The starting design is a nanobody that lays its CDR3 loop across a helix and the neighboring strands of its target, dynein light chain roadblock, while CDR2 meets the edge of that surface.

Target: MSSDIEETIKRIQSQKGVVGVIIMDNIGRAIRSTLDDETTNQHSLSLHQLCDKSKNTVKEMDASNDLTFLRLRTKKNEILVAPDKEYMIAVIYKAPA

Starting nanobody: DVQLVESGGGLVQPGGSLRLSCAASGPTFSRYPMGWFRQAPGKEREFIGAIRASSGSTYYALSEYGRFTISRDNSKNTLYLQMNSLRPEDTAVYYCAAGVLLITPDVAAVDYWGQGTLVTVSS

Predicted complex (target, then binder):
Amino acid sequence: MSSDIEETIKRIQSQKGVVGVIIMDNIGRAIRSTLDDETTNQHSLSLHQLCDKSKNTVKEMDASNDLTFLRLRTKKNEILVAPDKEYMIAVIYKAPA
Amino acid sequence: DVQLVESGGGLVQPGGSLRLSCAASGPTFSRYPMGWFRQAPGKEREFIGAIRASSGSTYYALSEYGRFTISRDNSKNTLYLQMNSLRPEDTAVYYCAAGVLLITPDVAAVDYWGQGTLVTVSS
């Protein structure tokens, strides 16, 4: 991971309401995280698996379509997961008041 | 380094259309997701949409679904924003953007900005 991506991760983490940022490789292993190791490991695999299933669902519904990102809104937070060919980024936001 | 130069801004009447261009330097298209943001007077810079370097897939802010279209011409290293059904609320400076992590709709994901081009929608 280049030094440019580290600067960008810091910039994203500094945004209002951001709880954490996780960068995962194409098999769900965390490459970078602003969260502790235990939280990172638990979340990275789960989010990667969900994103993969979501990609397949979109393709099953329309083969000419592609998932660009997934947004999960929960009682406590909102999680944005964006897949790409080489890696996947997850950004965890605190729920708005 | 990456250089982005927007053009095509100007004055347009409500209901009109306008196409913005962004000339990108060097290998920008092969390395970076690219996109468009805008900043209206007194407001924060907001995401419009982006295109992925890897797949060429586009995605847009939900509020812009259907009116704006992003495209690119790889032979000319040029990114486009086609804007239709323009309204006075679309008046803003429009910025071309590139960033390694610009696969999310976040301003903080942008590594390089253009200088911007002004679009004014008014009678």

Numbering runs sequentially along each chain and follows no antibody scheme. The binder's Leu101, Ile103, Thr104 and Pro105 cover a largely hydrophobic patch that includes target Leu80, Tyr87 and Ile89, and later CDR3 residues hydrogen-bond to target Arg11. All structures and binding outcomes here come from computation, not measurement. Each step makes a substitution in the parent, the best design so far.

## Step 1: Position 104

What does T104L do in the middle of CDR3? It brings a predicted gain and is carried forward. Threonine touches target Leu80 and Ile89; leucine keeps both and reaches Val91, while binder Pro105 picks up target Phe69. A larger side chain without a hydroxyl probably suits this nonpolar surface better.

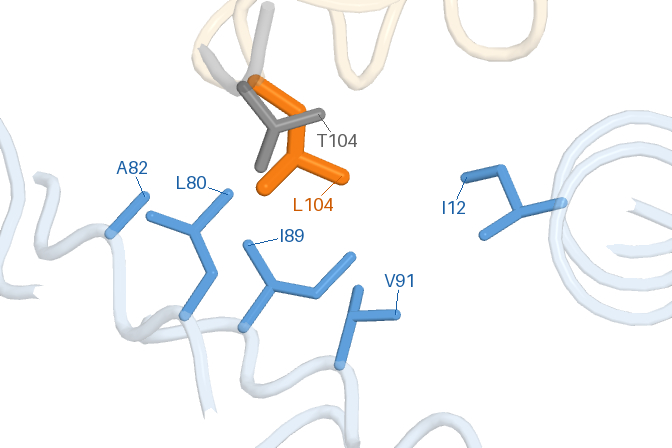
T104L, with the old side chain gray, the new one orange, and target residues including Leu80, Ile89 and Val91 blue. Here and below, any dashes link polar atoms that lie close in one sampled model; a bond that most other predictions lack is treated as absent in the text.

## Step 2: Position 104

How does L104H fare at the same spot? Predicted affinity decreases sharply, so leucine stays. Where leucine rests on target Leu80, Ile89 and Val91, the histidine variant cannot be placed reliably. Burying a polar ring among these side chains is likely to be costly.

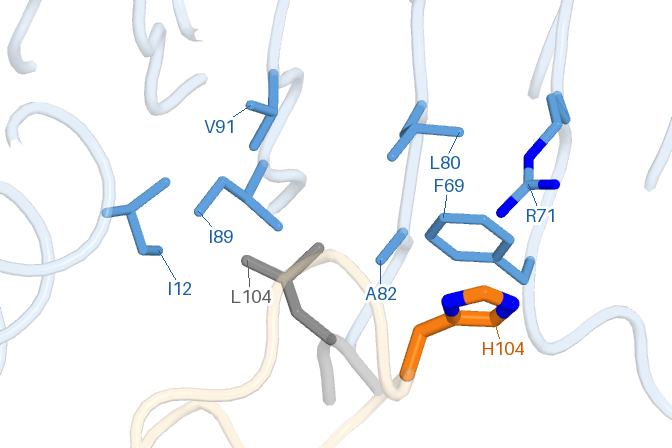
L104H near target Leu80, Ile89 and Val91.

## Step 3: Position 52

What follows from R52L in CDR2? The variant is a far poorer predicted binder and is dropped. Arginine lies against target Thr68, hydrogen-bonds to the backbone of Thr68 and Pro83, and forms a salt bridge with Asp84. Leucine can supply none of those polar bonds, which may be why no dependable binding arrangement emerges.

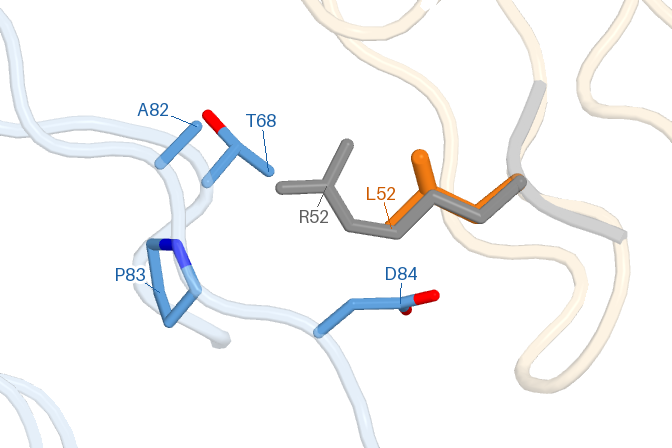
R52L laid onto the parent's pose, beside target Thr68, Pro83 and Asp84.

## Step 4: Position 103

How does the interface respond to I103F? With a predicted loss, so isoleucine remains. Phenylalanine still meets target Ala82 and Ile89 but trades Tyr87 for Asp84. Binder Val100 loses its backbone hydrogen bond to target Tyr87, and CDR2 loses some packing against target Thr68 and Phe69. The bulky ring seems to unsettle the wider fit.

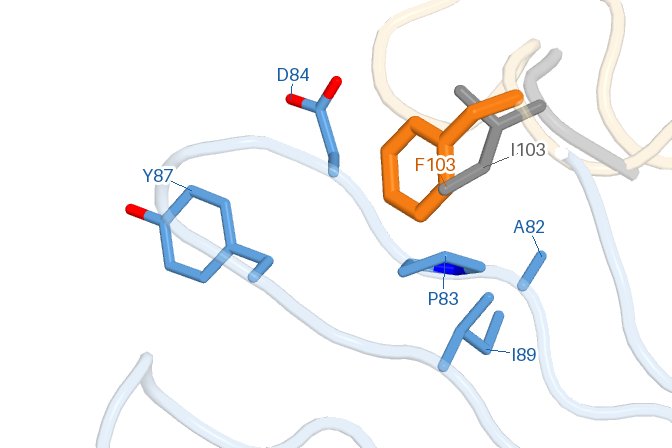
I103F among target Ala82, Asp84, Tyr87 and Ile89.

## Step 5: Position 111

What happens when D111G removes a charged side chain? Predicted affinity increases, and this becomes the parent. Aspartate has a hydrogen bond to target Thr8 and a salt bridge with Arg11, whereas glycine only grazes Arg11. Binder Val100 gains contact with target Asp4, while binder Leu101 and Pro105 part from target Ile5 and Phe69, respectively. These contacts do not explain the gain, though glycine may let the loop relax.

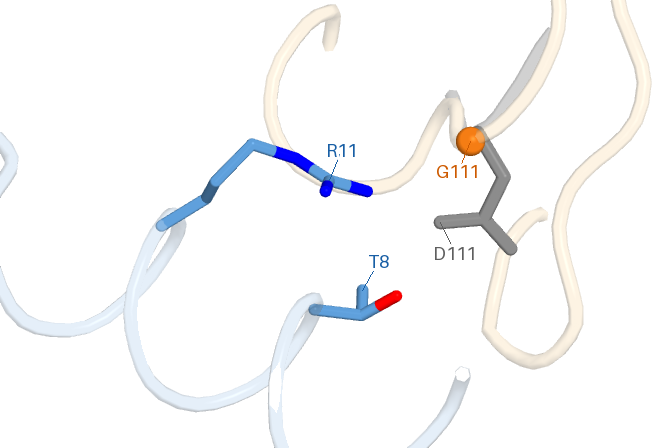
D111G beside target Thr8 and Arg11.

## Step 6: Position 112

And Y112H, one residue along? Predicted binding is about the same, and the parent stands. Tyrosine hydrogen-bonds to target Asp4, while histidine finds no lasting partner. Binder Val100 also loses its backbone bond to target Tyr87. New contacts from binder Ile103 and Pro105 to target Asp84 and Phe69 may compensate.

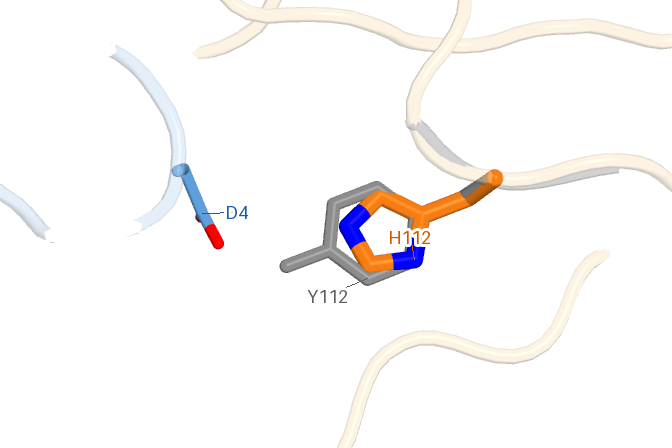
Y112H near target Asp4.

## Step 7: Position 103

What comes of I103L, which exchanges one isomer for another? It is predicted to diminish binding greatly and is set aside. Isoleucine nestles against target Ala82, Tyr87 and Ile89, but with leucine the nanobody's placement becomes uncertain. Since phenylalanine also falls short, this site appears to depend on isoleucine's shape as well as its hydrophobicity.

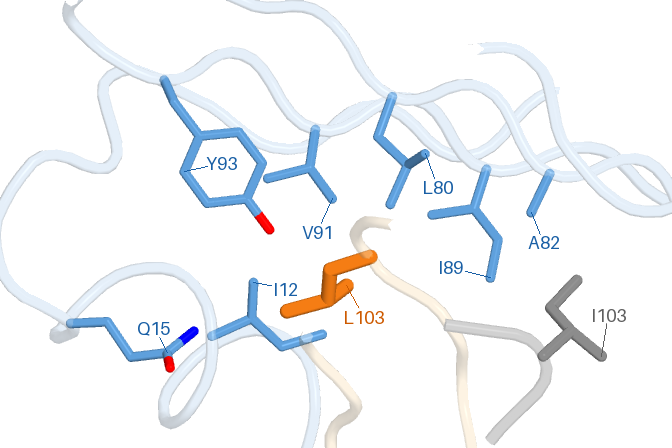
I103L laid onto the parent's pose, near target Leu80, Ala82 and Ile89.

## Step 8: Position 106

Which way does D106I move the design? It gives a better predicted binder, the new parent. Aspartate's hydrogen bond to target Gln15 gives way to nonpolar contact with Ile12 on the target helix, plausibly extending the hydrophobic interface. Elsewhere, binder Leu104 shifts from target Val91 to Ala82, binder Pro105 regains target Phe69, and binder Ser54 leaves target Lys85.

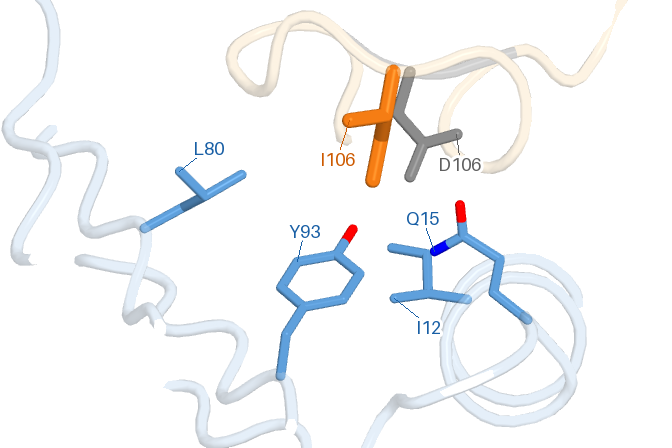
D106I beside target Ile12, Gln15, Leu80 and Tyr93.

## Step 9: Position 58

What is the effect of T58S, which removes a methyl group? The prediction holds level, so threonine stays. It only brushes target Thr68, and serine makes no consistent contact, suggesting that the methyl contributes little.

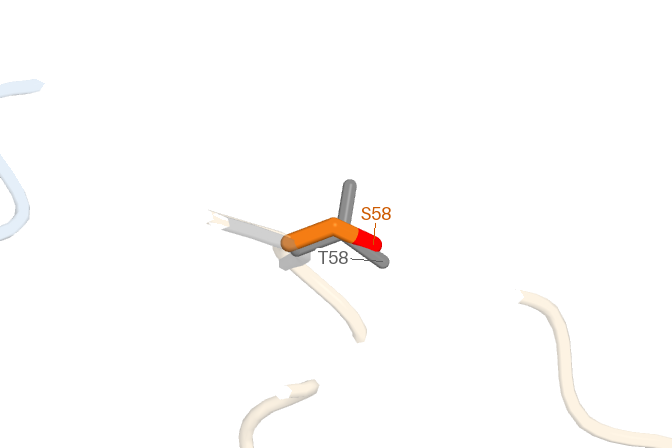
T58S, with no target residue close enough to be drawn.

## Step 10: Position 59

What about Y59L next door? It is predicted to boost binding and is kept. Tyrosine leans on target Thr68 and Phe69, leucine on Phe69 alone. A compact nonpolar side chain may fit this target loop more comfortably, although the contacts leave the reason open.

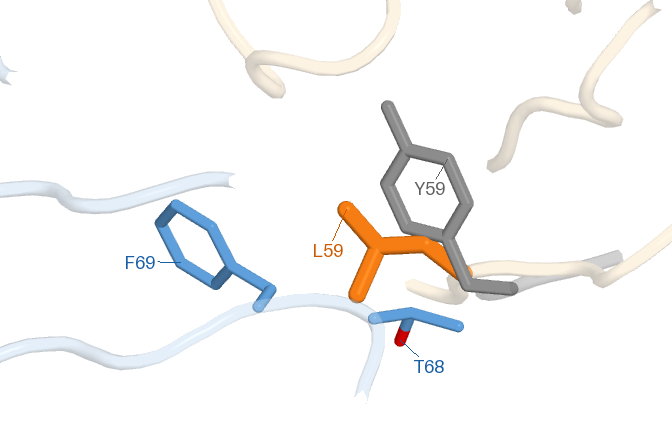
Y59L beside target Thr68 and Phe69.

## Step 11: Position 106

How does I106D behave in this parent? It produces a large predicted loss, and isoleucine is retained. Aspartate recovers its hydrogen bond to target Gln15 but gives up the contact with Ile12. As in step 8, covering the helix with a nonpolar group seems worth more than the polar bond.

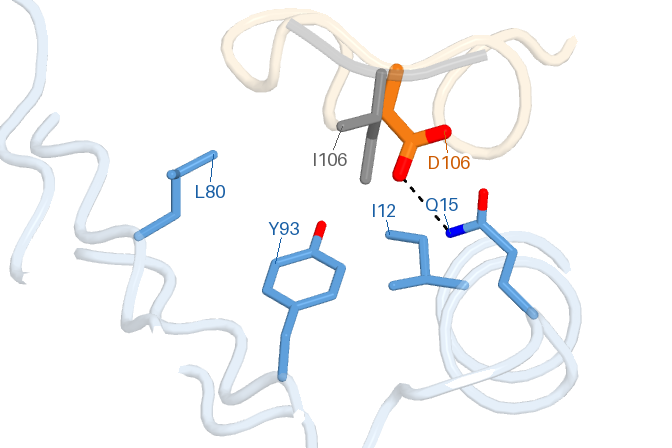
I106D near target Ile12 and Gln15.

## Step 12: Position 112

Where does Y112F leave the design? Predicted affinity is essentially unchanged, and tyrosine remains. Without the hydroxyl, the hydrogen bond to target Asp4 disappears and the ring has no persistent contact. Together with the histidine result, this suggests the bond adds little.

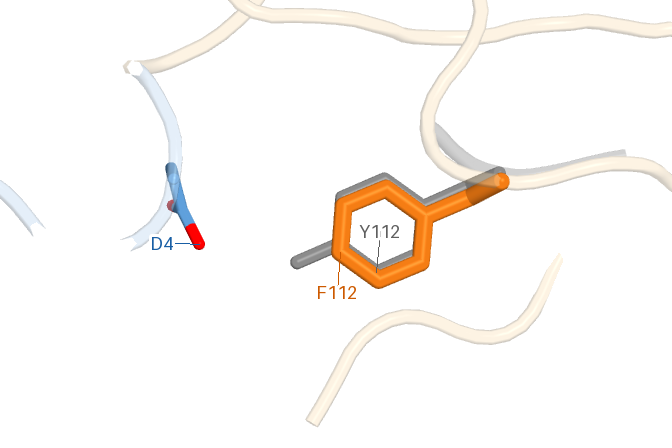
Y112F near target Asp4.

## Step 13: Position 104

What does moving the side chain's branch with L104I do? The variant is a comparable predicted binder, so leucine stays. Isoleucine keeps leucine's contacts with target Ala82, Ile89 and Val91 and adds Leu80 and Val81, to no evident benefit. Unlike position 103, this site appears to accept either isomer.

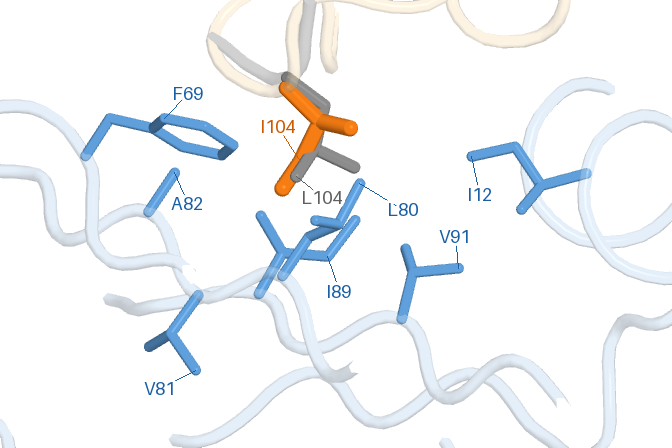
L104I among target Leu80, Val81, Ala82, Ile89 and Val91.

## Step 14: Position 54

How does S54E play out in CDR2? Predicted binding hardly moves, and the parent is kept. Serine hydrogen-bonds to target Asp84, while glutamate makes no stable contact. The bond seems dispensable, and the new negative charge may simply point into solvent.

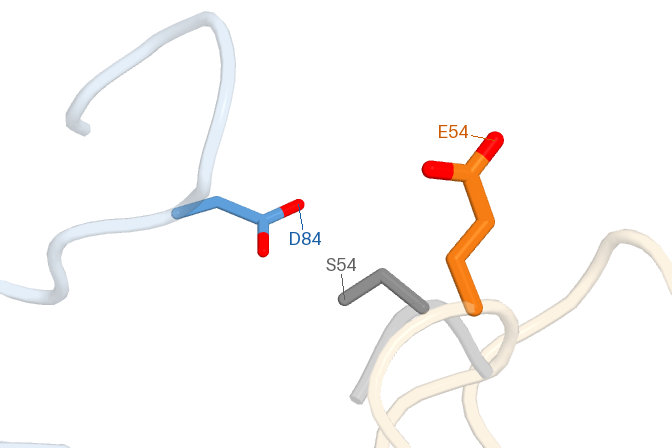
S54E near target Asp84.

## Step 15: Position 105

What results from P105H in CDR3? Predicted affinity decreases steeply, so proline remains. Both residues touch target Phe69, but CDR2 contacts change: binder Arg52 loses its bond to the target's Thr68 backbone, binder Ser54 loses target Asp84, and binder Leu59 slides from target Phe69 to Thr68. Proline's small, rigid ring probably helps both loops sit on the target together.

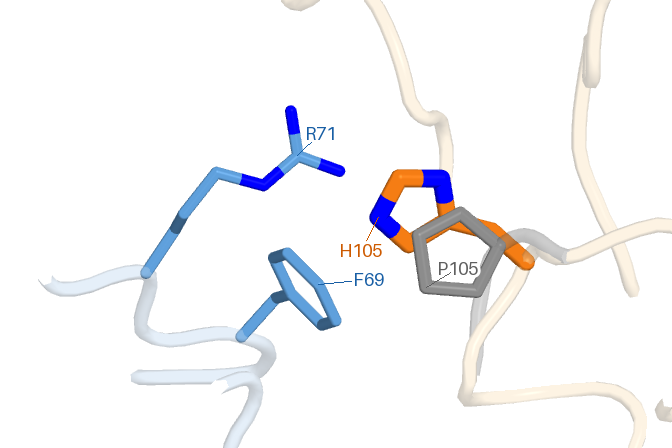
P105H beside target Phe69 and Arg71.

## Step 16: Position 54

What does S54T do, given that it keeps a hydroxyl? It makes no appreciable predicted difference, and serine stays. Threonine loses the hydrogen bond to target Asp84 and forms nothing steady in its place, again suggesting that this bond matters little.

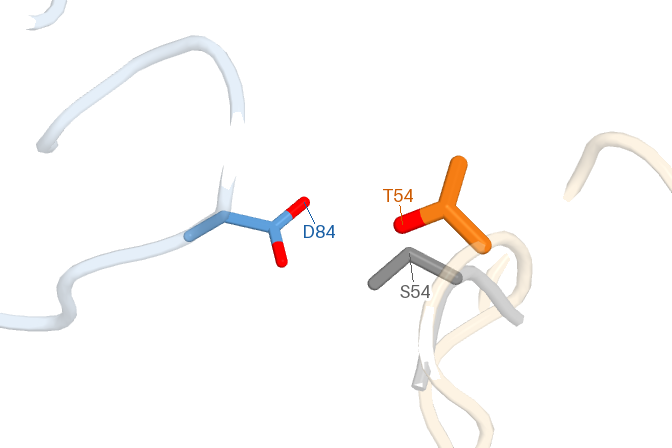
S54T near target Asp84.

## What this target wants

The best design comes from step 10 and carries Y59L, T104L, D106I and D111G. It is a far better predicted binder than the start, with a confidently modelled interface.

Final nanobody: DVQLVESGGGLVQPGGSLRLSCAASGPTFSRYPMGWFRQAPGKEREFIGAIRASSGSTLYALSEYGRFTISRDNSKNTLYLQMNSLRPEDTAVYYCAAGVLLILPIVAAVGYWGQGTLVTVSS

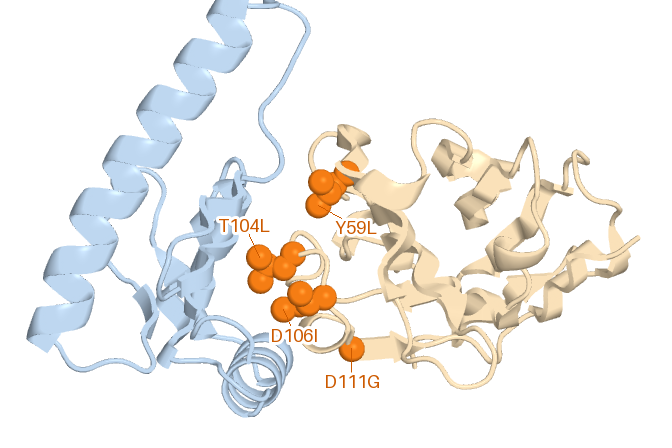
The final complex, with the target pale blue, the binder pale orange, and the side chains that differ from the start as orange spheres.

The predictions favor an aliphatic CDR3 surface over the target's strands and helix. That means isoleucine specifically at binder position 103, against target Ala82, Tyr87 and Ile89; leucine or isoleucine at 104; and isoleucine at 106, against target Ile12. Binder Pro105 and Leu59 are preferred beside target Phe69, and binder Arg52 appears to be the key polar anchor. Binder Leu101 and the backbone bonds from binder Ala108 and Val110 to target Arg11 also feature in the modelled interface, though no step tests them.

Glycine is favored over aspartate at binder position 111, while 54, 58 and 112 tolerate the substitutions tried. The predictions argue against polar side chains at 104, aspartate at 106, a reshaped side chain at 103, histidine in place of Pro105, and leucine in place of Arg52.